Interviewer: The target is a DUF465 domain-containing protein from Gammaproteobacteria.

Target sequence: MSISDHALKVDFPDYKEVIRELRKTDPQFRELSDQYDALDKKIRGLEVRDVPTDDDHFRDMKQERAHLKDRLYHQFSKHS

Starting binder: MLSKEKKEFLREVYRELFKLAEERGAAEFIRKYNFHDLIEVYSLKYLKKGLSPKAAAEKVIKYLEEIKKRWEAAAQ

Predicted starting complex, target first:
């Protein structure tokens, strides 16, 4: 079972098909999207459980999620 | 998880930010692509530097406008 297959698809519904195809055909894109999905699940798990964590560490995770999203957008937005 | 001070600062930054975004034609872009991580991260950095919510929002909107330009160019 995929852990977070639709995290990018939620933020980028217009690109769902492109993202799906790139995950099948581009190993570098697949690895990058897997990193994003894992980080997103970790952040959301901490938020849902309201688990105490270092504020600086949590901020760094959110900044990394934003950087990965930007990198992914540049890859899937230019494919058609 | 955020302190009361941080939550209040963020609320004020969001208010000022979307006023600027509407004036500059960026509000739809910012809502569509979910920039909450960036807004929160940069706003709290500016709080630590002592900026007002309005001054922080002015810096954040410039960053989001640069992102908008890059994403529009990438999508062609």
């Amino acid at each position: 079972m995929s852990i977070s297959d639709h995290a990018l698809k939620v933020d980028f519904p217009d690109y769902k098909e492109v993202i799906r195809e790139l995950r099948k055909t581009d190993p570098q894109f697949r690895e990058l999207s897997d990193q994003y999905d894992a980080l997103d699940k970790k952040i959301r798990g901490l938020e849902v459980r309201d688990v105490p964590t270092d504020d600086d560490h949590f901020r760094d995770m959110k900044q990394e999620r934003a950087h990965l999203k930007d990198r992914l957008y540049h890859q899937f937005s230019k494919h058609s | 998880m955020l302190s009361k001070e941080k939550k209040e600062f963020l609320r004020e930054v969001y208010r000022e930010l979307f006023k600027l975004a509407e004036e500059r034609g960026a509000a739809e872009f910012i809502r569509k692509y979910n920039f909450h991580d960036l807004i929160e991260v940069y706003s709290l950095k500016y709080l630590k530097k002592g900026l007002s919510p309005k001054a922080a929002a002015e810096k954040v909107i410039k960053y989001l406008e640069e992102i908008k330009k890059r994403w529009e160019a990438a999508a062609q």

Designer: All structures and binding effects here are computed, not measured.

Interviewer: The first step makes K6D and D37E in the binder. What happens?

Designer: The pair is predicted to impair binding severely, leaving no reliable pose. Binder K6 forms a salt bridge with target D55, so an aspartate would put acid against acid. Binder D37 rests against target K62 and pairs with target R65; glutamate keeps the charge but reaches farther. Either replacement could be responsible.

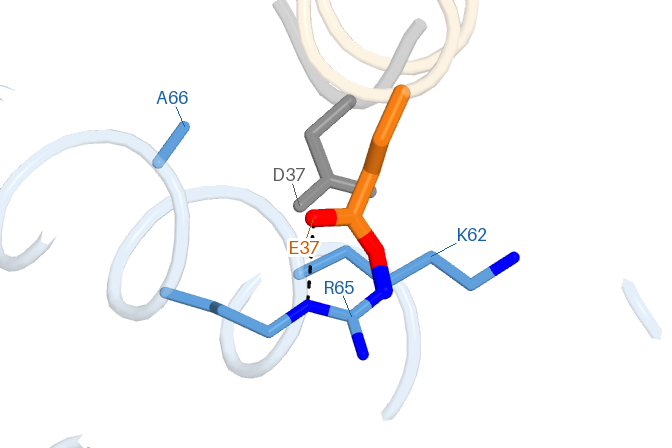
Binder D37E near target K62, R65 and A66, with the old side chain gray, the new one orange and target residues blue. Only one of the repeated predictions is pictured each time, with dashes for its possible hydrogen bonds; the description keeps to bonds found in a majority of the models.

Interviewer: What about V41D with Y42Q?

Designer: Binding is predicted to suffer greatly, and the binder's placement becomes uncertain. In its third helix, V41 lies against target R59, K62 and Q63, while Y42 only grazes Q63. Those target side chains have polar tips but hydrocarbon stems, which may suit valine better than aspartate.

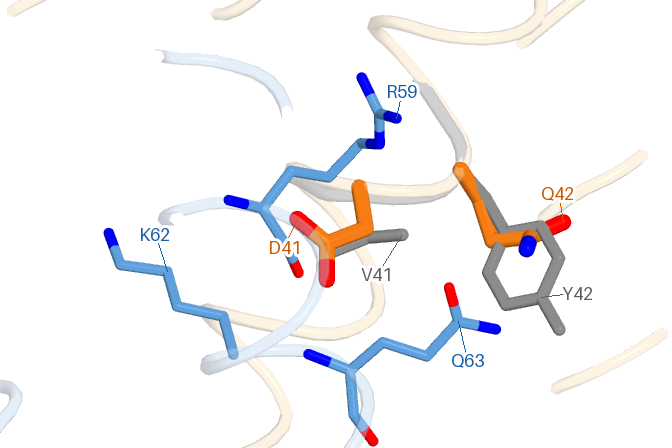
Binder V41D and Y42Q, overlaid on the parent's pose, near target R59, K62 and Q63.

Interviewer: And I67L, in the fourth helix?

Designer: It is predicted to improve binding, and it enters the parent sequence. The isoleucine has no consistent target contact, whereas leucine brushes target D70. Binder A74 also gains a backbone hydrogen bond to target S77. Leucine branches farther from the backbone, which may let this helix settle better.

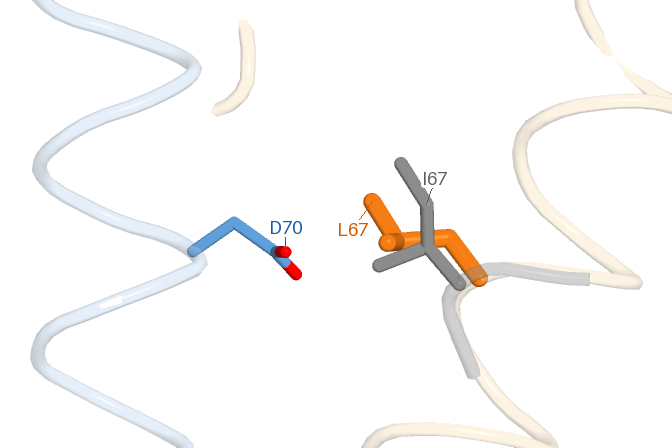
Binder I67L beside target D70.

Interviewer: How do K32Q and R70I fare?

Designer: They are predicted to impair binding sharply, with no dependable pose. Binder K32 forms a salt bridge with target D14. Binder R70, initially paired with target D70, now just skims target H74. Removing two positive charges near target acids may be the cost, though their effects cannot be separated.

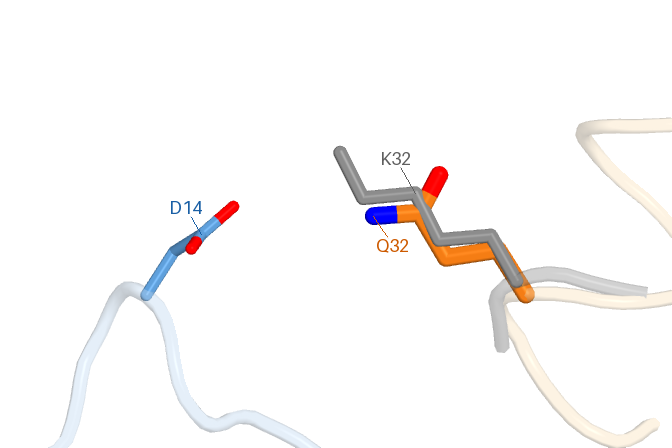
Binder K32Q, overlaid on the parent's pose, near target D14.

Interviewer: What comes of D37W with A75S?

Designer: A large loss of binding is predicted, and the pose is uncertain. Tryptophan is bulky and cannot replace binder D37's salt bridge to target R65. That seems the likelier cause, since binder A75 only lightly touches target Y15, Y73, S77 and S80.

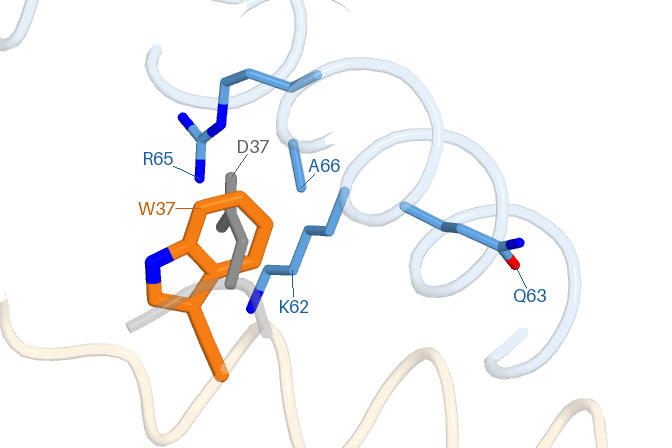
Binder D37W near target K62, Q63, R65 and A66.

Interviewer: What do K19R and F35Q do?

Designer: Together they are predicted to improve binding, so both join the parent sequence. Neither position, in the first and third helices respectively, contacts the target consistently before or after. Binder W71 does gain packing against target K69. The effect may be indirect, and neither replacement can take sole credit.

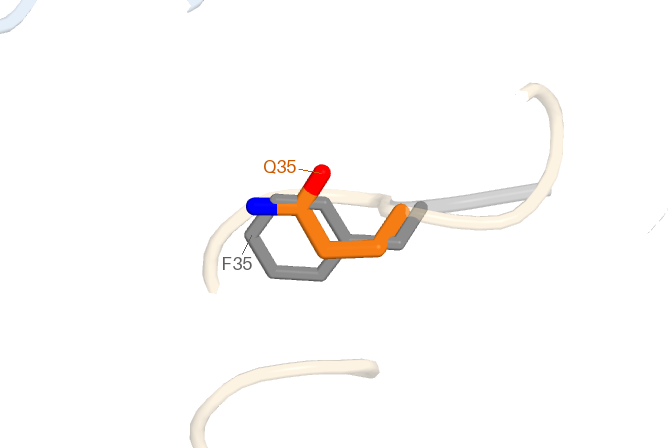
Binder F35Q, with no target residue close enough to draw.

Interviewer: Suppose K6W is combined with D37W?

Designer: That is predicted to impair binding heavily, and no clear pose emerges. Binder K6 now sits near the like-charged target R59, so removing its charge might seem harmless. But tryptophan at binder position 37 again removes the acid facing target K62 and R65.

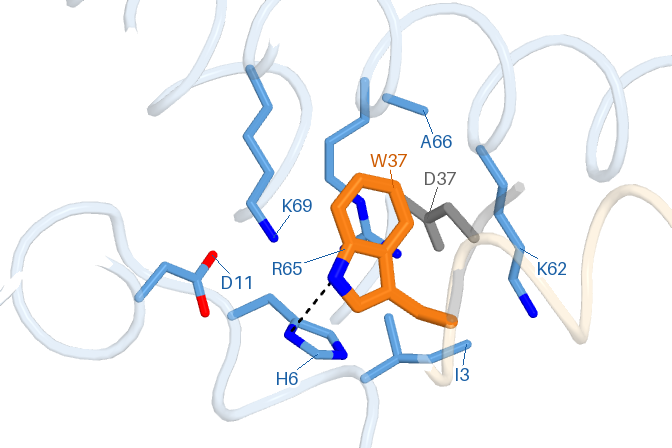
Binder D37W among target residues including K62, R65, A66 and K69.

Interviewer: What about V41S alone?

Designer: Binding is predicted to weaken, so valine stays. It nestles against target K62 and Q63, while serine contacts R59 and Q63 instead. Binder K6 gains contact with target D55, evidently without compensating. With the earlier aspartate variant, this suggests that position 41 favors a nonpolar side chain.

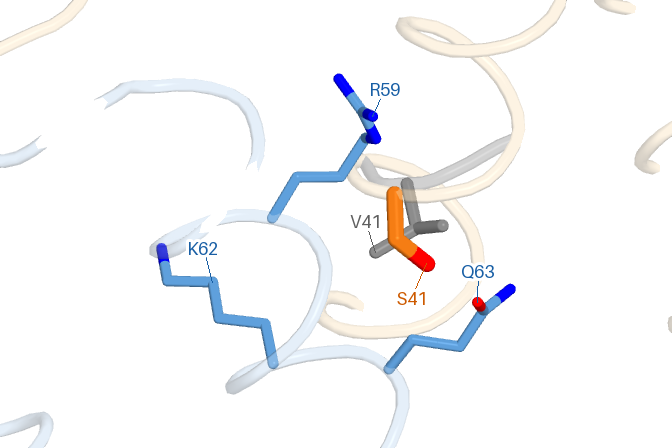
Binder V41S near target R59, K62 and Q63.

Interviewer: And Y33F with L67A?

Designer: This step is predicted to impair binding. At the binder's second helix, phenylalanine retains tyrosine's packing against target F12 and Y73 and its backbone hydrogen bond to target K69. Alanine loses leucine's light touch on target D70. Binder R70 regains its salt bridge to that aspartate, but binder L44 loses contact with target R59. The smaller residue at 67 may be responsible, though the missing hydroxyl at 33 could matter too.

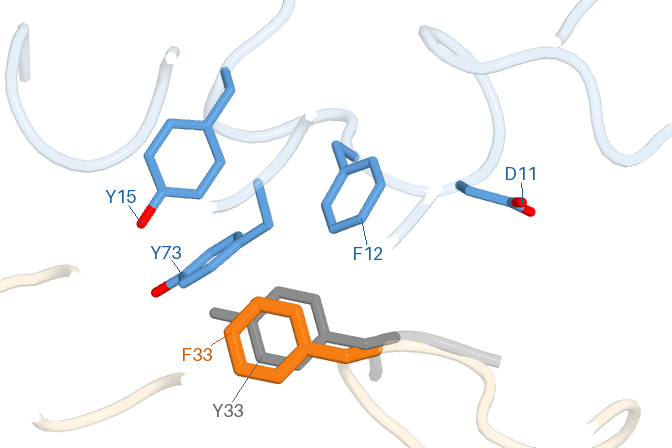
Binder Y33F near target D11, F12, Y15 and Y73.

Interviewer: How does N34E with W71H turn out?

Designer: Predicted binding falls steeply, with no trustworthy pose. Binder N34, in a loop, has a backbone hydrogen bond to target K69. Binder W71 lies against target F12, K69, D70 and Y73 and hydrogen-bonds to D70. Histidine offers much less surface, and glutamate adds a charge to the loop; either could hurt.

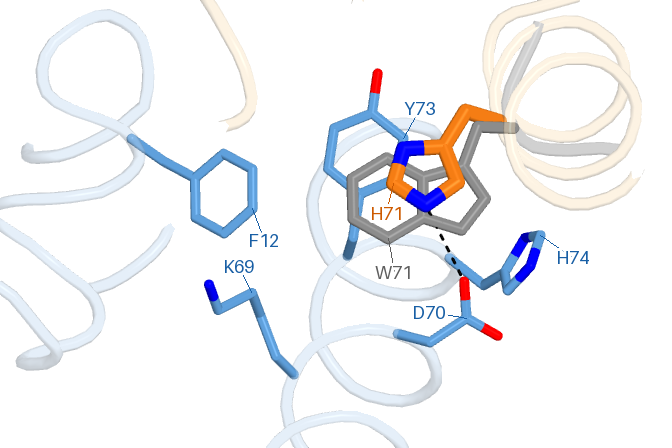
Binder W71H near target F12, K69, D70, Y73 and H74.

Interviewer: What happens with D37K and L38M?

Designer: They are predicted to impair binding drastically, and the pose becomes unreliable. Lysine replaces binder D37's attraction to target K62 and R65 with likely repulsion. Methionine is a milder change for binder L38, which covers the small target A66, but its share is unknown.

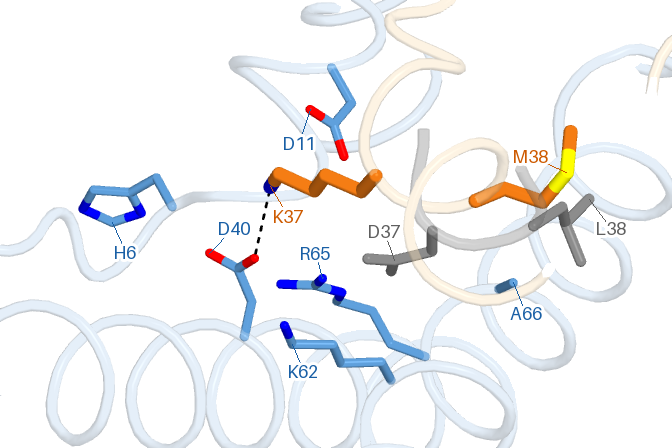
Binder D37K and L38M near target residues including K62, R65 and A66.

Interviewer: And I61V?

Designer: Predicted binding is essentially unchanged, and the parent sequence stands. Neither side chain at this fourth-helix position contacts the target consistently. Binder M1 picks up contact with target D50, to no evident benefit.

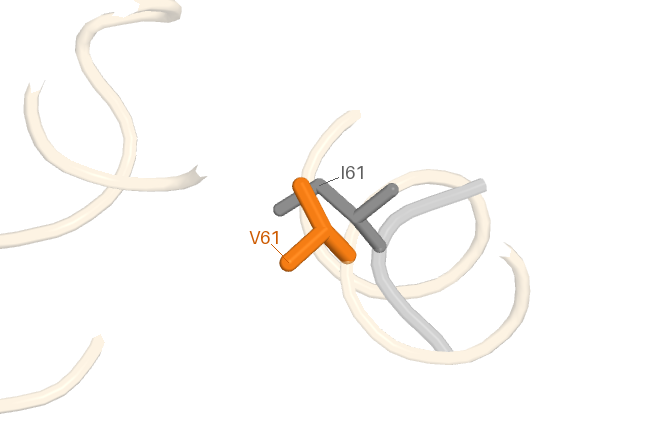
Binder I61V, with no target residue close enough to draw.

Interviewer: What about E40Q with K45A?

Designer: These are predicted to leave binding about the same, and are not kept. Binder E40's salt bridge with target K62 becomes a hydrogen bond through glutamine. Alanine loses binder K45's hydrogen bond to target Q63, and binder L44 parts from target R59. These contacts appear dispensable, perhaps because glutamine still engages the lysine.

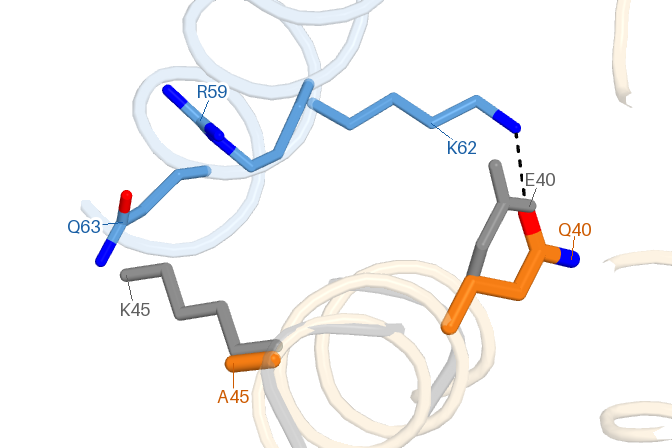
Binder E40Q and K45A near target R59, K62 and Q63.

Interviewer: What does L67F do?

Designer: It is predicted to impair binding greatly. Phenylalanine presses against target D70, which leucine only brushes, and binder L44 loses contact with target R59. The ring may crowd the acid or shift the binder, so more contact is not necessarily better.

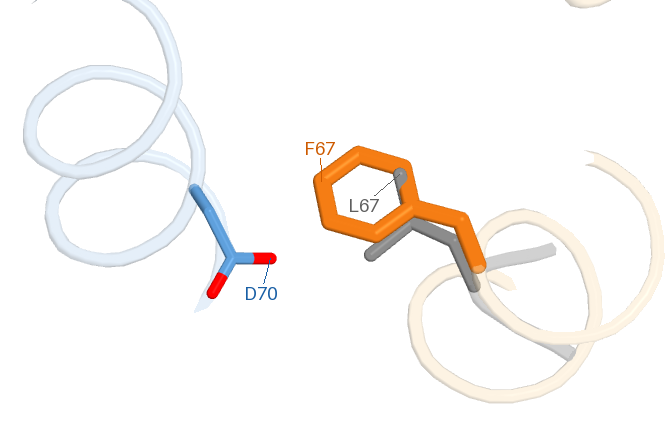
Binder L67F beside target D70.

Interviewer: How about M1G with W71Y?

Designer: Much weaker binding is predicted. Tyrosine keeps binder W71's hydrogen bond to target D70 and its packing against D70 and Y73, but loses target F12 and K69. Binder A74 gains contact with target Y73. Position 1 makes only glancing contacts either way, so I suspect the smaller ring.

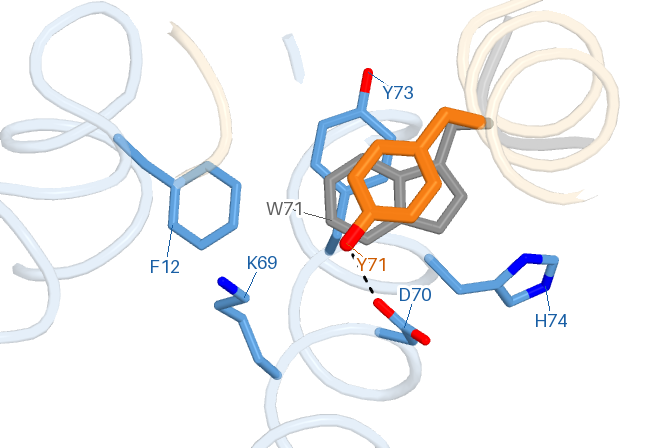
Binder W71Y near target F12, K69, D70, Y73 and H74.

Interviewer: And W71F by itself?

Designer: This replacement is predicted to impair binding severely, leaving the pose unresolved. Phenylalanine is smaller and has no donor for the hydrogen bond to target D70. All three alternatives to tryptophan suggest that its broad double ring matters, and here the position is isolated.

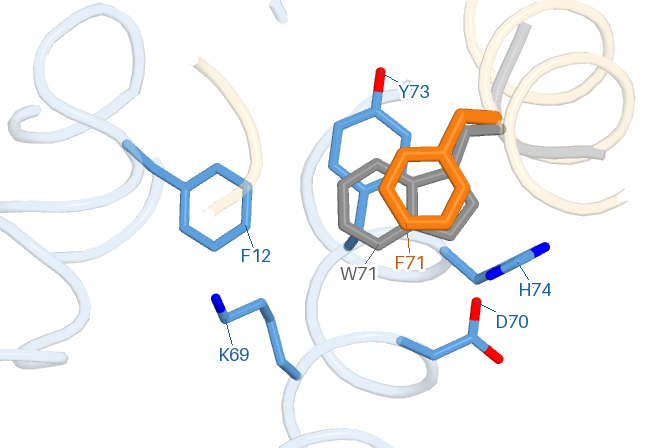
Binder W71F, overlaid on the parent's pose, near target F12, K69, D70, Y73 and H74.

Interviewer: What follows from Y33E and E40R?

Designer: Predicted binding drops sharply, without a credible pose. Glutamate removes the binder ring that meets target F12 and Y73, while arginine turns binder E40's pairing with target K62 into a meeting of like charges. Both could contribute.

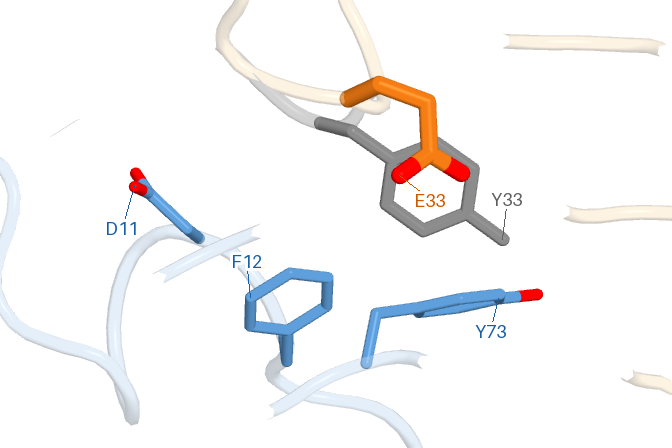
Binder Y33E, overlaid on the parent's pose, near target D11, F12 and Y73.

Interviewer: And R70Y?

Designer: It is predicted to impair binding by a wide margin, and the binder has no secure placement. Binder R70 only grazes target H74 in the parent, so its contacts do not explain this. Its charge near target D70 may matter, which would also fit the earlier R70I variant.

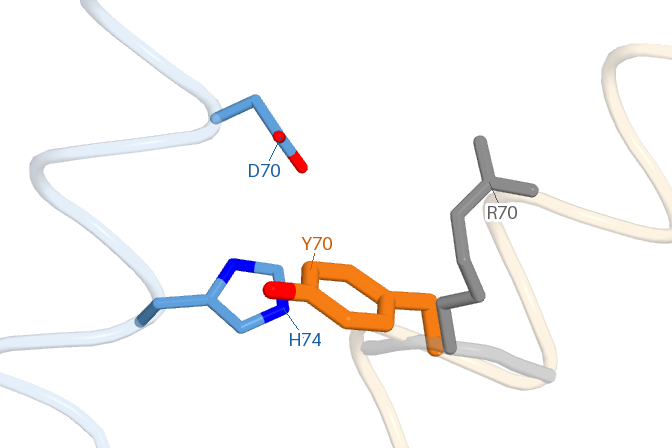
Binder R70Y, overlaid on the parent's pose, near target D70 and H74.

Interviewer: Which design is best overall?

Designer: The one carrying I67L, K19R and F35Q. It is predicted to bind far better than the starting binder, with a confidently modelled interface.

Final binder: MLSKEKKEFLREVYRELFRLAEERGAAEFIRKYNQHDLIEVYSLKYLKKGLSPKAAAEKVIKYLEELKKRWEAAAQ

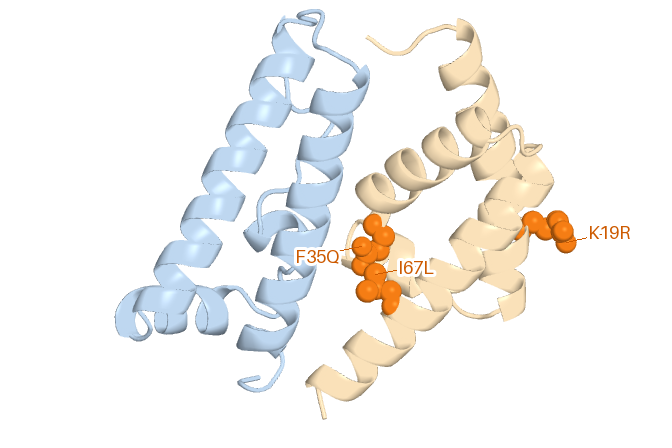
The final complex, with the target pale blue, the binder pale orange and side chains that differ from the start as orange spheres.

Interviewer: What does this target want from a binder?

Designer: The predictions favor tryptophan at binder position 71, spanning target F12, K69, D70 and Y73, with an aromatic residue at 33 against target F12 and Y73. Along the binder's third helix, they favor aspartate at 37 facing target K62 and R65, although it is never changed alone, and valine at 41 against target K62 and Q63. Binder L38 covers target A66, and position 40 seems to accept glutamate or glutamine. Near the interface, they favor leucine at 67 and arginine at 70, and away from it the R19 and Q35 pair.

They argue against smaller rings at 71, a bulky ring at 67, small polar residues at 41, and positive charges facing target K62 and R65.